The surface this binder covers on universal stress protein E, from Gammaproteobacteria, is made mostly of helices and the loops near them. It offers a greasy stretch of methionine, leucine and valine, an exposed tryptophan, and a polar rim of amides and charged side chains. The binder is a 79-residue minibinder that meets it with two helices and a connecting loop. All structures and binding effects described here are inferred by computation, and none has been observed in an experiment.

The target sequence, which may be one domain of the protein: MAKYQSMLVVIDPNQDDQPALRRAVYLHQRIGGRIKAFLPIYDFSYEMTTLLSPDERTAMRQGVIAQRTAWIREQAKFYLESGVPIDVKVVWHNRPFERLFRRWSVRNTICC

The starting binder: SRGYLEAQERIVEKKIRIAKRILRELDEGEEETFRRRPGMSPENRAEIRKADDLMRRVIRNKIGKLRAELREIRRRLAA

Predicted starting complex, target first:
């Protein structure tokens, strides 16, 4: 059995404290492994796809992903500076039941 | 033809209404987010606003393009 694991932490962008990330760092210190810090954001609504060109949608997506990635890295800066291996991933999710593109609120979760 | 231009005018007007509604809903969603988290730091609020402002900029730019299209259609209909 591999002694090295990958932990998935879902970040809630609407709170300052990220207890799941703190717990994942604690586990990393005891049993090793890598941490993937995941932030889902809303995908484009149907109306947005009829309004914006593919290039405009790509530019918006890239800008928001870059800004949110920088924010997560700032939240995790002390862990990153101490050498904790955290991979940051910002991903679009489809939320067809939200009106337009409301930000997805996901509880902090640790998953293997 | 005039009929084609009139149809295009209606389409562009509808797109402008949709874009304005998207901006209002973005504002309302941002305000709701801050209302639901009153203890959120000013720094985190500013970061959320930065992300939303990126989206607002793209949508406002599109409104500007649509308004220019609408002016041109109306100019051609008046000729």

Every mutation is in the binder. Each variant is built on the running best, initially the starting binder, and compared with it.

The first variant, p.Ala19Glu, is predicted to destabilize the complex severely. The binder's Ala19 sits in the first helix, resting against the target's Leu51. With glutamate there, no reliable binding arrangement emerges. A likely reason is that a longer, charged side chain fits poorly where a methyl group meets a leucine, since burying a carboxylate means stripping away its water.

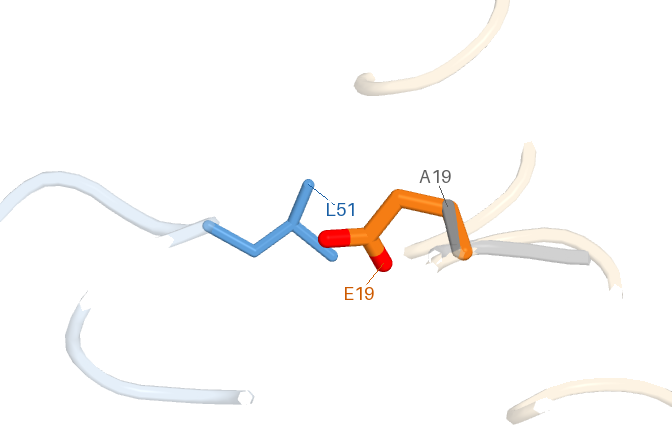
p.Ala19Glu laid onto the earlier pose beside the target's Leu51, with the old side chain gray, the new one orange and target residues blue. Throughout, dashed lines are the polar contacts of just the one model drawn; the text goes by what most predictions agree on, which may be fewer bonds.

With p.Met55Tyr, the modelled interaction is about as strong as before. From the binder's second helix, Met55 lies against the target's Met60 and Phe101. Tyrosine keeps Met60 and trades Phe101 for Val64, apparently exchanging one hydrophobic contact for another of similar worth. Methionine stays.

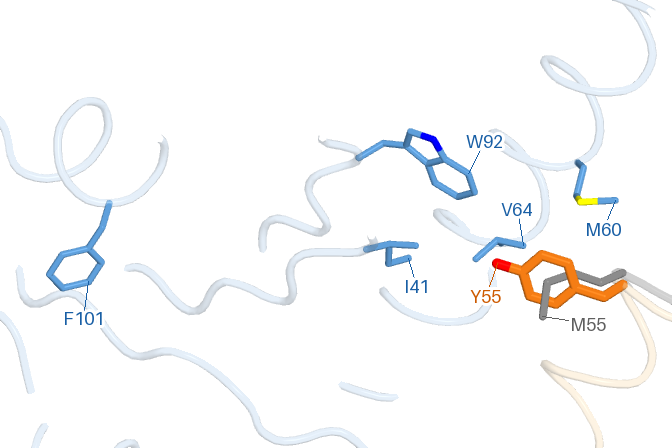
p.Met55Tyr among the target's Ile41, Met60, Val64, Trp92 and Phe101.

p.Gln8Arg is computed to be essentially neutral. Neither side chain at this position in the first helix makes lasting contact with the target, so the added charge has no evident partner. The binder's Ile18 does settle against the target's Glu47, but the mutation is not kept.

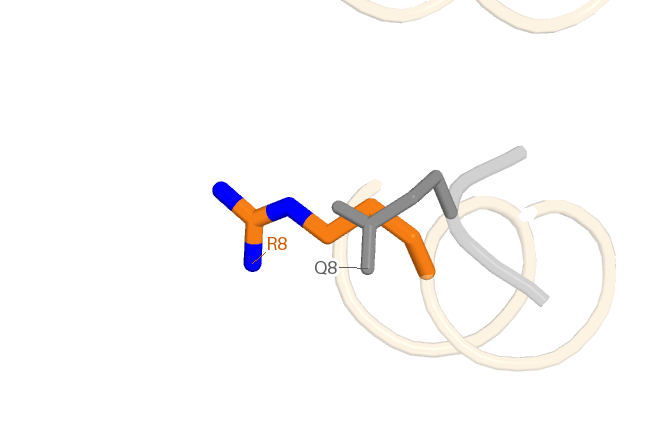
p.Gln8Arg, with no target residue near enough to draw.

Next, p.Glu47Tyr leaves the predicted stability about where it was. The binder's Glu47, in the second helix, hydrogen-bonds with the target's Gln67, makes backbone hydrogen bonds involving Gln67 and Arg68, and leans on Trp71. Tyrosine gives up those bonds, holds on to Trp71 and reaches the target's Glu74. Elsewhere, binder Arg37 gains contact with target Gln15, and binder Leu54 with target Met60. Gains and losses seem to cancel, and the starting binder remains the running best.

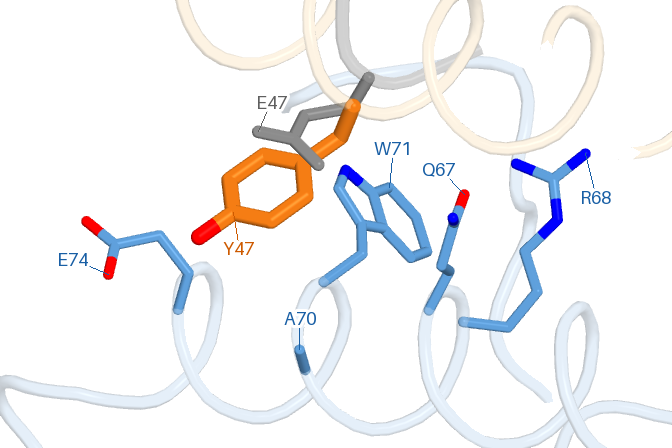
p.Glu47Tyr near the target's Gln67, Arg68, Trp71 and Glu74.

The charge reversal p.Lys50Glu is predicted to stabilize the complex. Lysine and glutamate both lie against the target's Gln67 from the second helix, so the contacts alone don't explain the gain. A negative charge may simply be more comfortable than a positive one in the neighborhood of the target's Arg68. This variant becomes the running best.

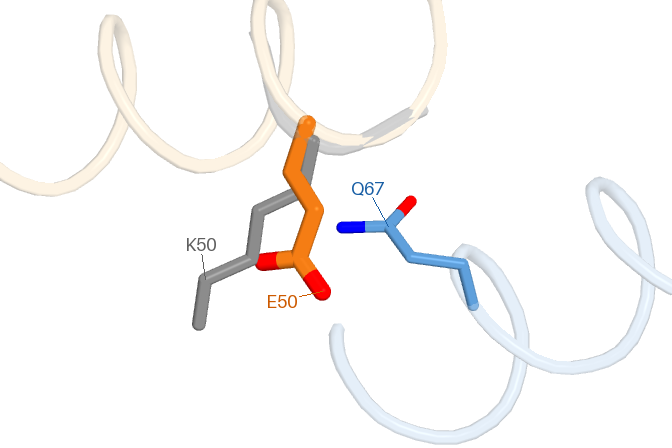
p.Lys50Glu beside the target's Gln67.

p.Met55Phe is computed to be strongly unfavorable. In the running best, the binder's Met55 nestles against the target's Met60 and Val64, whereas the phenylalanine variant cannot be placed on the target with any certainty. Ring size alone is a poor explanation, because tyrosine is tolerated here. The missing hydroxyl might matter, or the Glu50 now in the binder, but the contacts leave the question open.

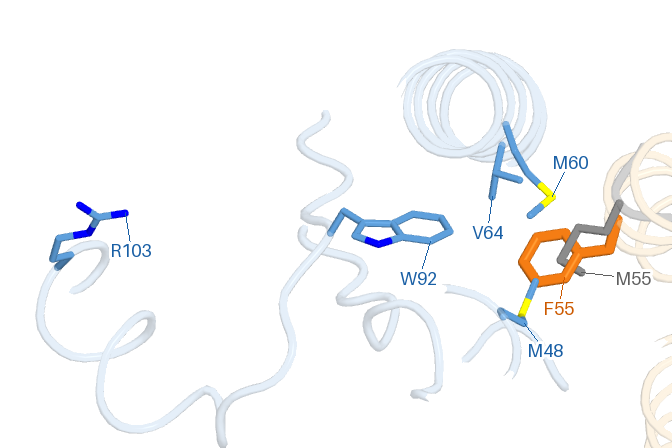
p.Met55Phe with the target's Met48, Met60, Val64, Trp92 and Arg103.

With p.Ala19Trp, the modelled interaction gets much weaker. The binder's small contact with the target's Leu51 gives way to a complex with no dependable geometry. Tryptophan is hydrophobic and glutamate is charged, yet they fare alike, which suggests that this spot has little room for anything bigger than alanine.

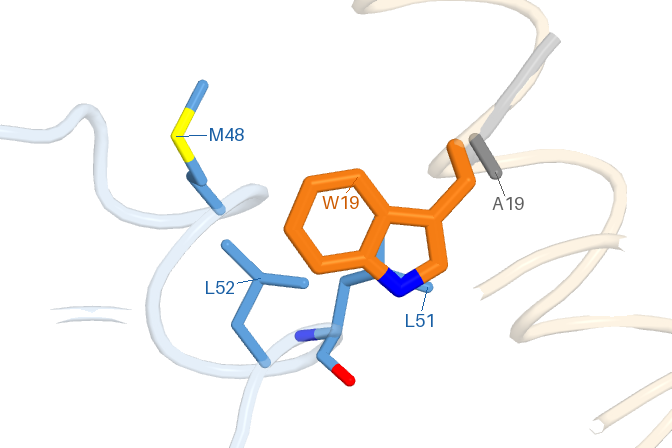
p.Ala19Trp laid onto the earlier pose, next to the target's Met48, Leu51 and Leu52.

p.Glu50Asn is predicted to destabilize the complex. The binder's Glu50 lies along the target's Gln67, which the shorter asparagine only grazes. Lysine has the reach without the negative charge, asparagine has neither, and both trail glutamate, so length and charge may each contribute.

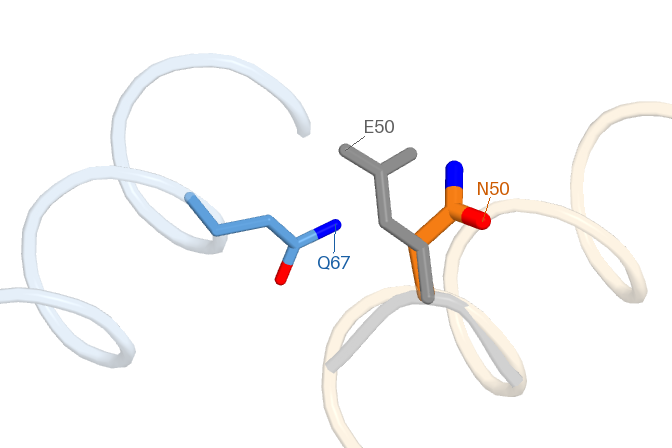
p.Glu50Asn beside the target's Gln67.

One position along, p.Ala51Lys is computed to be strongly favorable. The binder's Ala51 only brushes the target's Val64, Gln67 and Arg68, while lysine makes solid contact with Val64 and Arg68. A lysine beside an arginine may look unpromising, but most of its side chain is a flexible hydrocarbon stalk. That stalk probably fills space alanine leaves empty, with the charged tip free to turn toward water. The running best now carries Glu50 and Lys51.

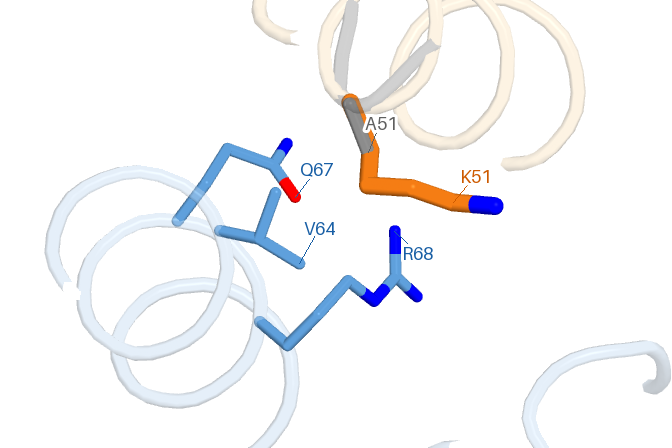
p.Ala51Lys with the target's Val64, Gln67 and Arg68.

Together, p.Ile18Glu, p.Ile48Leu and p.Lys62Met make the modelled interaction far weaker. Beforehand, the binder's Lys62 rests on the target's Leu51 and Leu52 and forms a salt bridge with Glu56. Binder Ile18 lightly touches target Glu47, and binder Ile48 skims target Pro13, Asn14 and Arg68.

The variant sits differently on the target: its Glu18 meets Trp104, its Met62 meets Leu100, Trp104 and Val106, and its Leu48 has no stable partner. Losing the salt bridge and bringing an acid near the target's Glu47 are both plausible costs, but their effects cannot be separated.

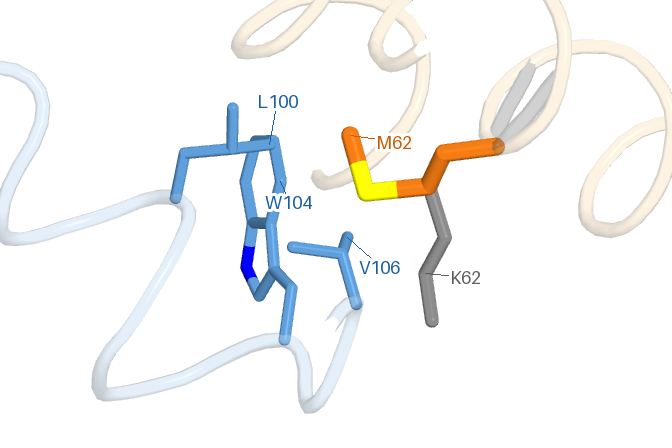
p.Lys62Met, with the old binder laid onto the new pose, near the target's Leu100, Trp104 and Val106.

p.Glu47Ile is computed to be unfavorable. Isoleucine retains the contact with the target's Trp71 and the backbone hydrogen bond to Gln67, but loses glutamate's other bonds to Gln67 and Arg68. The binder's Glu50 picks up a hydrogen bond to Gln67, apparently without making up the difference. Since tyrosine sheds the polar bonds at no net cost, the shape of the replacement probably matters too.

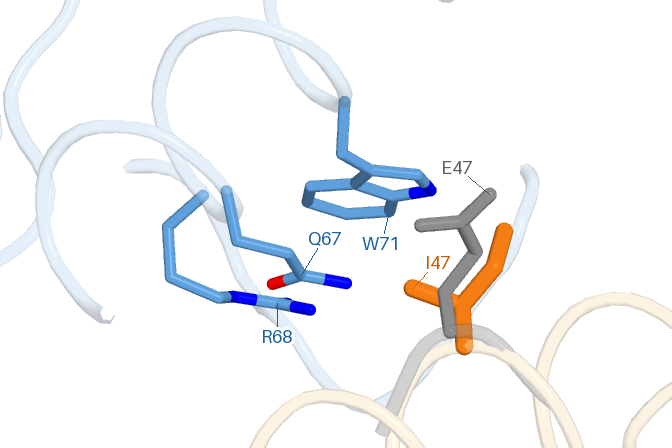
p.Glu47Ile with the target's Gln67, Arg68 and Trp71.

Swapping one base for another, p.Lys65Arg makes no appreciable difference to the modelled interaction. Both side chains reach from the binder's second helix to form a salt bridge with the target's Glu56. Either appears to do the job, and lysine is retained.

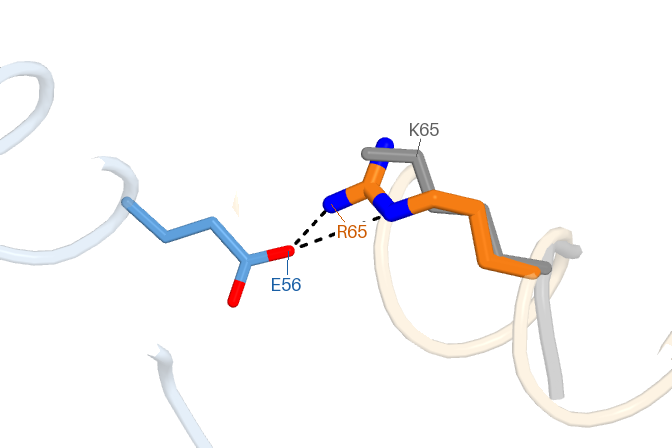
p.Lys65Arg beside the target's Glu56.

p.Glu47Leu is predicted to destabilize the complex substantially. Leucine lies against the target's Ala70, Trp71 and Glu74, with none of glutamate's hydrogen bonds to Gln67 or Arg68. Although binder Lys51 gains contact with target Gln67, binder Leu54 loses it, binder Ile22 leaves target Glu47, and binder Asn44 drops its bond to the backbone of target Pro13. Perhaps a branched aliphatic group nudges the binder out of place in a way that a flat tyrosine ring does not.

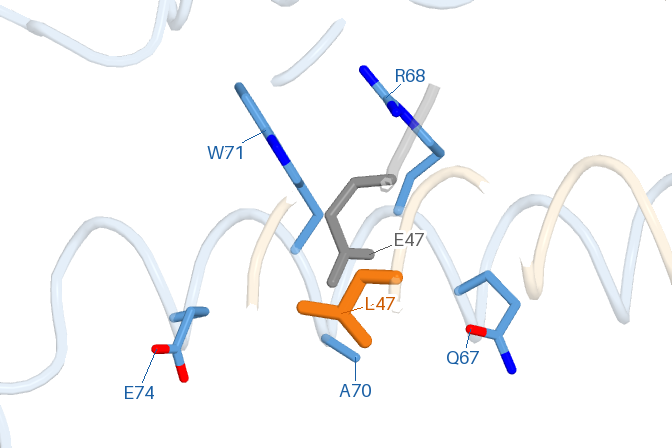
p.Glu47Leu with the target's Gln67, Arg68, Ala70, Trp71 and Glu74.

The combination of p.Ala19Asp, p.Arg37Tyr and p.Asn44Pro is computed to be highly unfavorable. In the running best, binder Ala19 touches target Leu51, while Arg37 in the binder's loop forms a salt bridge with target Asp12 and hydrogen-bonds to Gln15 and the Asn14 backbone. Binder Asn44 hydrogen-bonds to the target's Trp71 and Pro13 backbone.

The variant has no trustworthy placement. Aspartate crowds a sensitive position, tyrosine removes a charge pair, and proline cannot donate hydrogen bonds and may distort the second helix. Any of these could be responsible.

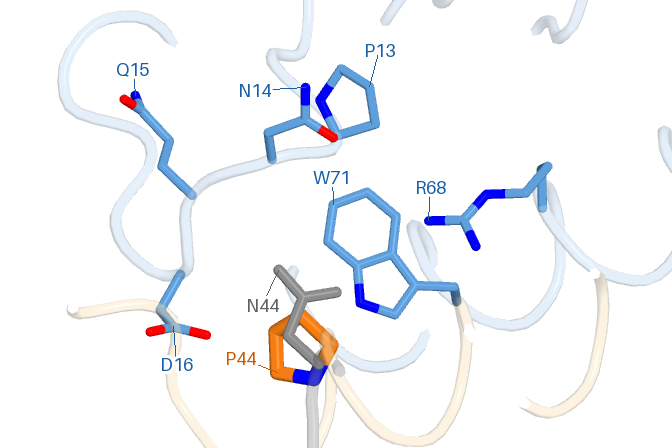
p.Asn44Pro laid onto the earlier pose, near the target's Pro13, Asn14, Asp16 and Trp71.

For p.Glu30Gln, the predicted stability is practically unchanged. This position in the binder's first helix has no persistent contact with the target as either acid or amide, so removing its charge seems to matter little. The mutation is not carried forward.

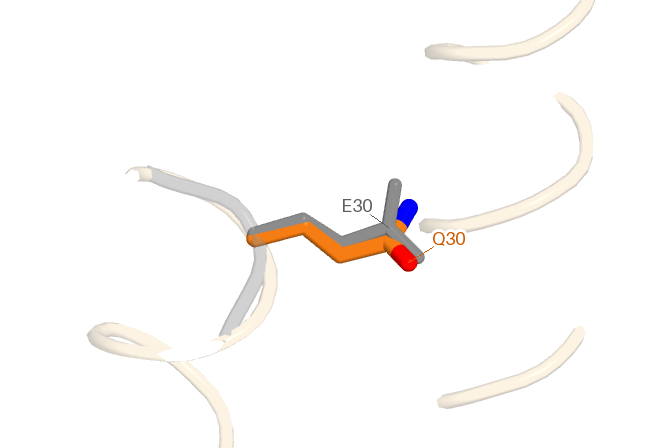
p.Glu30Gln, with no target residue within drawing range.

With p.Arg37Asn, p.Glu43Lys and p.Glu47Ala together, the modelled interaction gets stronger. The binder's Asn37 keeps a hydrogen bond to the target's Gln15 but gives up arginine's links to Asp12 and Asn14. Binder position 43, previously without a steady partner, now forms a salt bridge with target Glu74. Binder Ala47 preserves the contact with target Trp71 and the backbone bond to Gln67, while losing glutamate's other bonds. Elsewhere, binder Glu50 gains a hydrogen bond to target Gln67, and binder Lys65 loses its salt bridge to target Glu56.

The new charge pair is an attractive explanation, and alanine may avoid the awkward fit of the branched side chains, but no mutation can be credited individually. All three enter the running best.

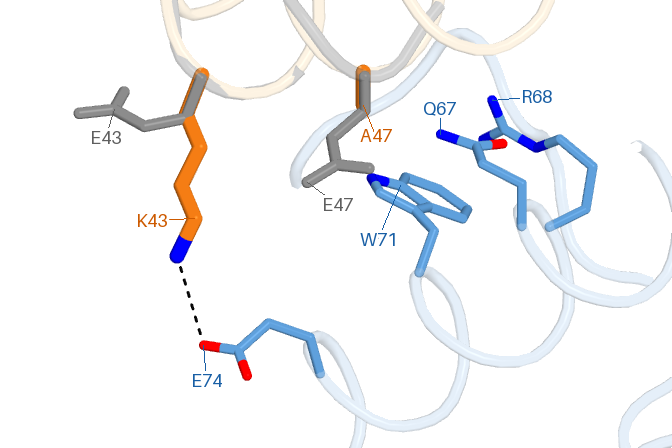
p.Glu47Ala and p.Glu43Lys with the target's Gln67, Arg68, Trp71 and Glu74.

In the binder's loop, p.Met40Asn is predicted to destabilize the complex. Methionine lies against the target's Asn14, whereas asparagine hydrogen-bonds to the backbone of Asn14 and Asp16. Its neighbors rearrange: binder Thr33 and Asn37 gain contact with target Asn14, Asn37 lets go of target Gln15, and binder Asn44 swaps its bond to target Pro13 for one to Asp16. New hydrogen bonds must compete with water, and these seem not to repay the lost packing and displaced bonds.

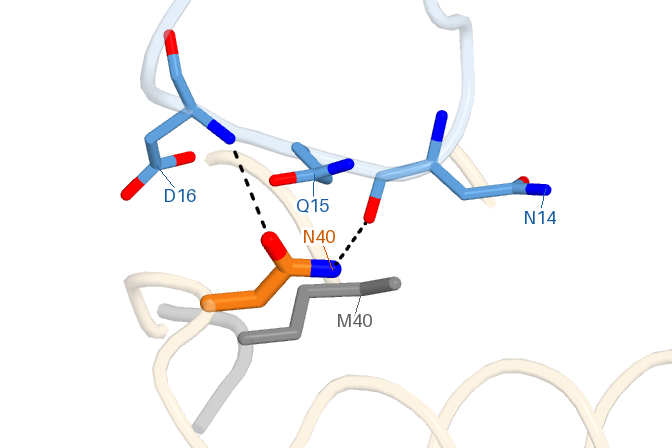
p.Met40Asn with the target's Asn14, Gln15 and Asp16.

The variant carrying p.Lys15Gly, p.Asn37Thr and p.Lys51Tyr has a much weaker modelled interaction. Binder Lys15 skims the target's Thr50 and Leu51, and glycine keeps only the faint touch on Leu51. Threonine at binder position 37 loses the hydrogen bond to target Gln15. Binder Tyr51 keeps lysine's contacts with target Val64 and Arg68 and adds Ile41, but binder Met55 loses Val64.

Binder Thr33 gains target Asn14 and binder Lys65 regains target Glu56, evidently to little avail. Glycine may loosen the first helix, or the ring may displace Met55, though neither idea is tested alone.

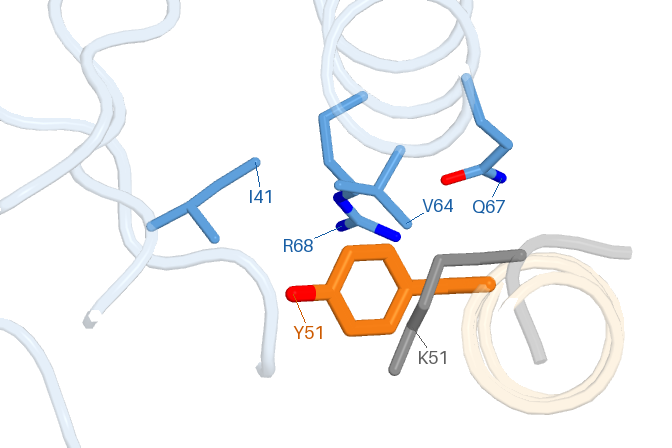
p.Lys51Tyr with the target's Ile41, Val64, Gln67 and Arg68.

Combining p.Ala47Glu, p.Glu50Lys and p.Lys62Arg is computed to be very unfavorable. The binder moves to a different position, where its residues 47 and 50 lose their hold on the target's Gln67 and Trp71. Its residue 62 leaves the target's Leu51, Leu52 and Glu56, pairing instead with Glu74 and lying against Phe78 and the like-charged Lys77. Restoring Lys50 undoes an earlier predicted gain, but the other mutations may share the blame.

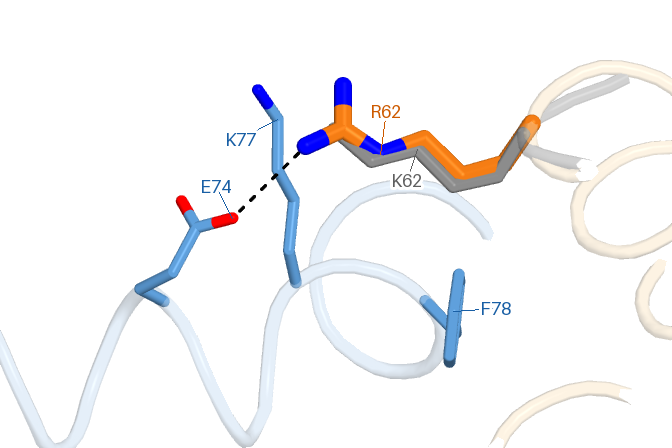
p.Lys62Arg, with the old binder laid onto the new pose, near the target's Glu74, Lys77 and Phe78.

The best design overall carries p.Arg37Asn, p.Glu43Lys, p.Glu47Ala, p.Lys50Glu and p.Ala51Lys. It is predicted to form a far more stable complex than the starting binder, with a confidently modelled interface.

Its sequence: SRGYLEAQERIVEKKIRIAKRILRELDEGEEETFRRNPGMSPKNRAAIREKDDLMRRVIRNKIGKLRAELREIRRRLAA

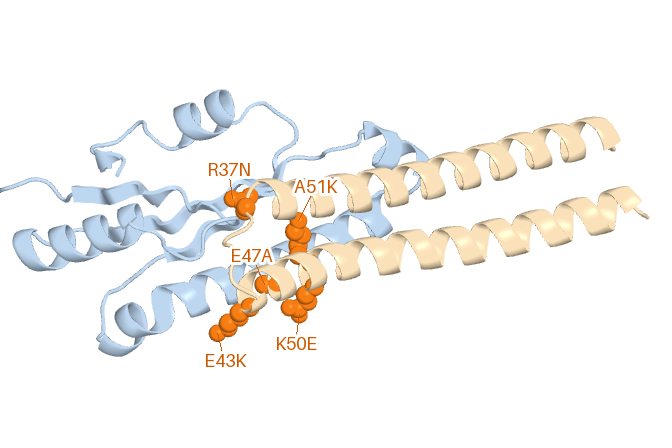
The whole final complex, with the target pale blue, the binder pale orange and side chains that differ from the start shown as orange spheres.

On this target, the predictions favor a close fit over the greasy stretch. That means a small alanine at binder position 19 against the target's Leu51, and nonpolar side chains at binder positions 22, 54, 55, 58 and 59 covering the target's Phe44, Met48, Leu52, Met60 and Val64. They also favor long side chains with charged tips in the binder's second helix: Lys51 over target Val64 and Arg68, Glu50 along target Gln67, and Lys62 across the target's leucines to Glu56. Of these three, only Lys51 and Glu50 are supported by single mutations.

At the polar rim, the favored design has binder Met40 against target Asn14, with binder Asn37, Ser41 and Asn44 hydrogen-bonding to the target's loop around Pro13 to Asp16. Binder Asn44 and Ala47 meet target Trp71, and binder Lys43 pairs with target Glu74, although Asn37, Lys43 and Ala47 are supported only as a set.

In the binder, the predictions argue against larger side chains at position 19, isoleucine or leucine at 47, phenylalanine at 55 and asparagine at 40 or 50. The mutations tried at positions 8 and 30, away from the interface, bring no computed benefit.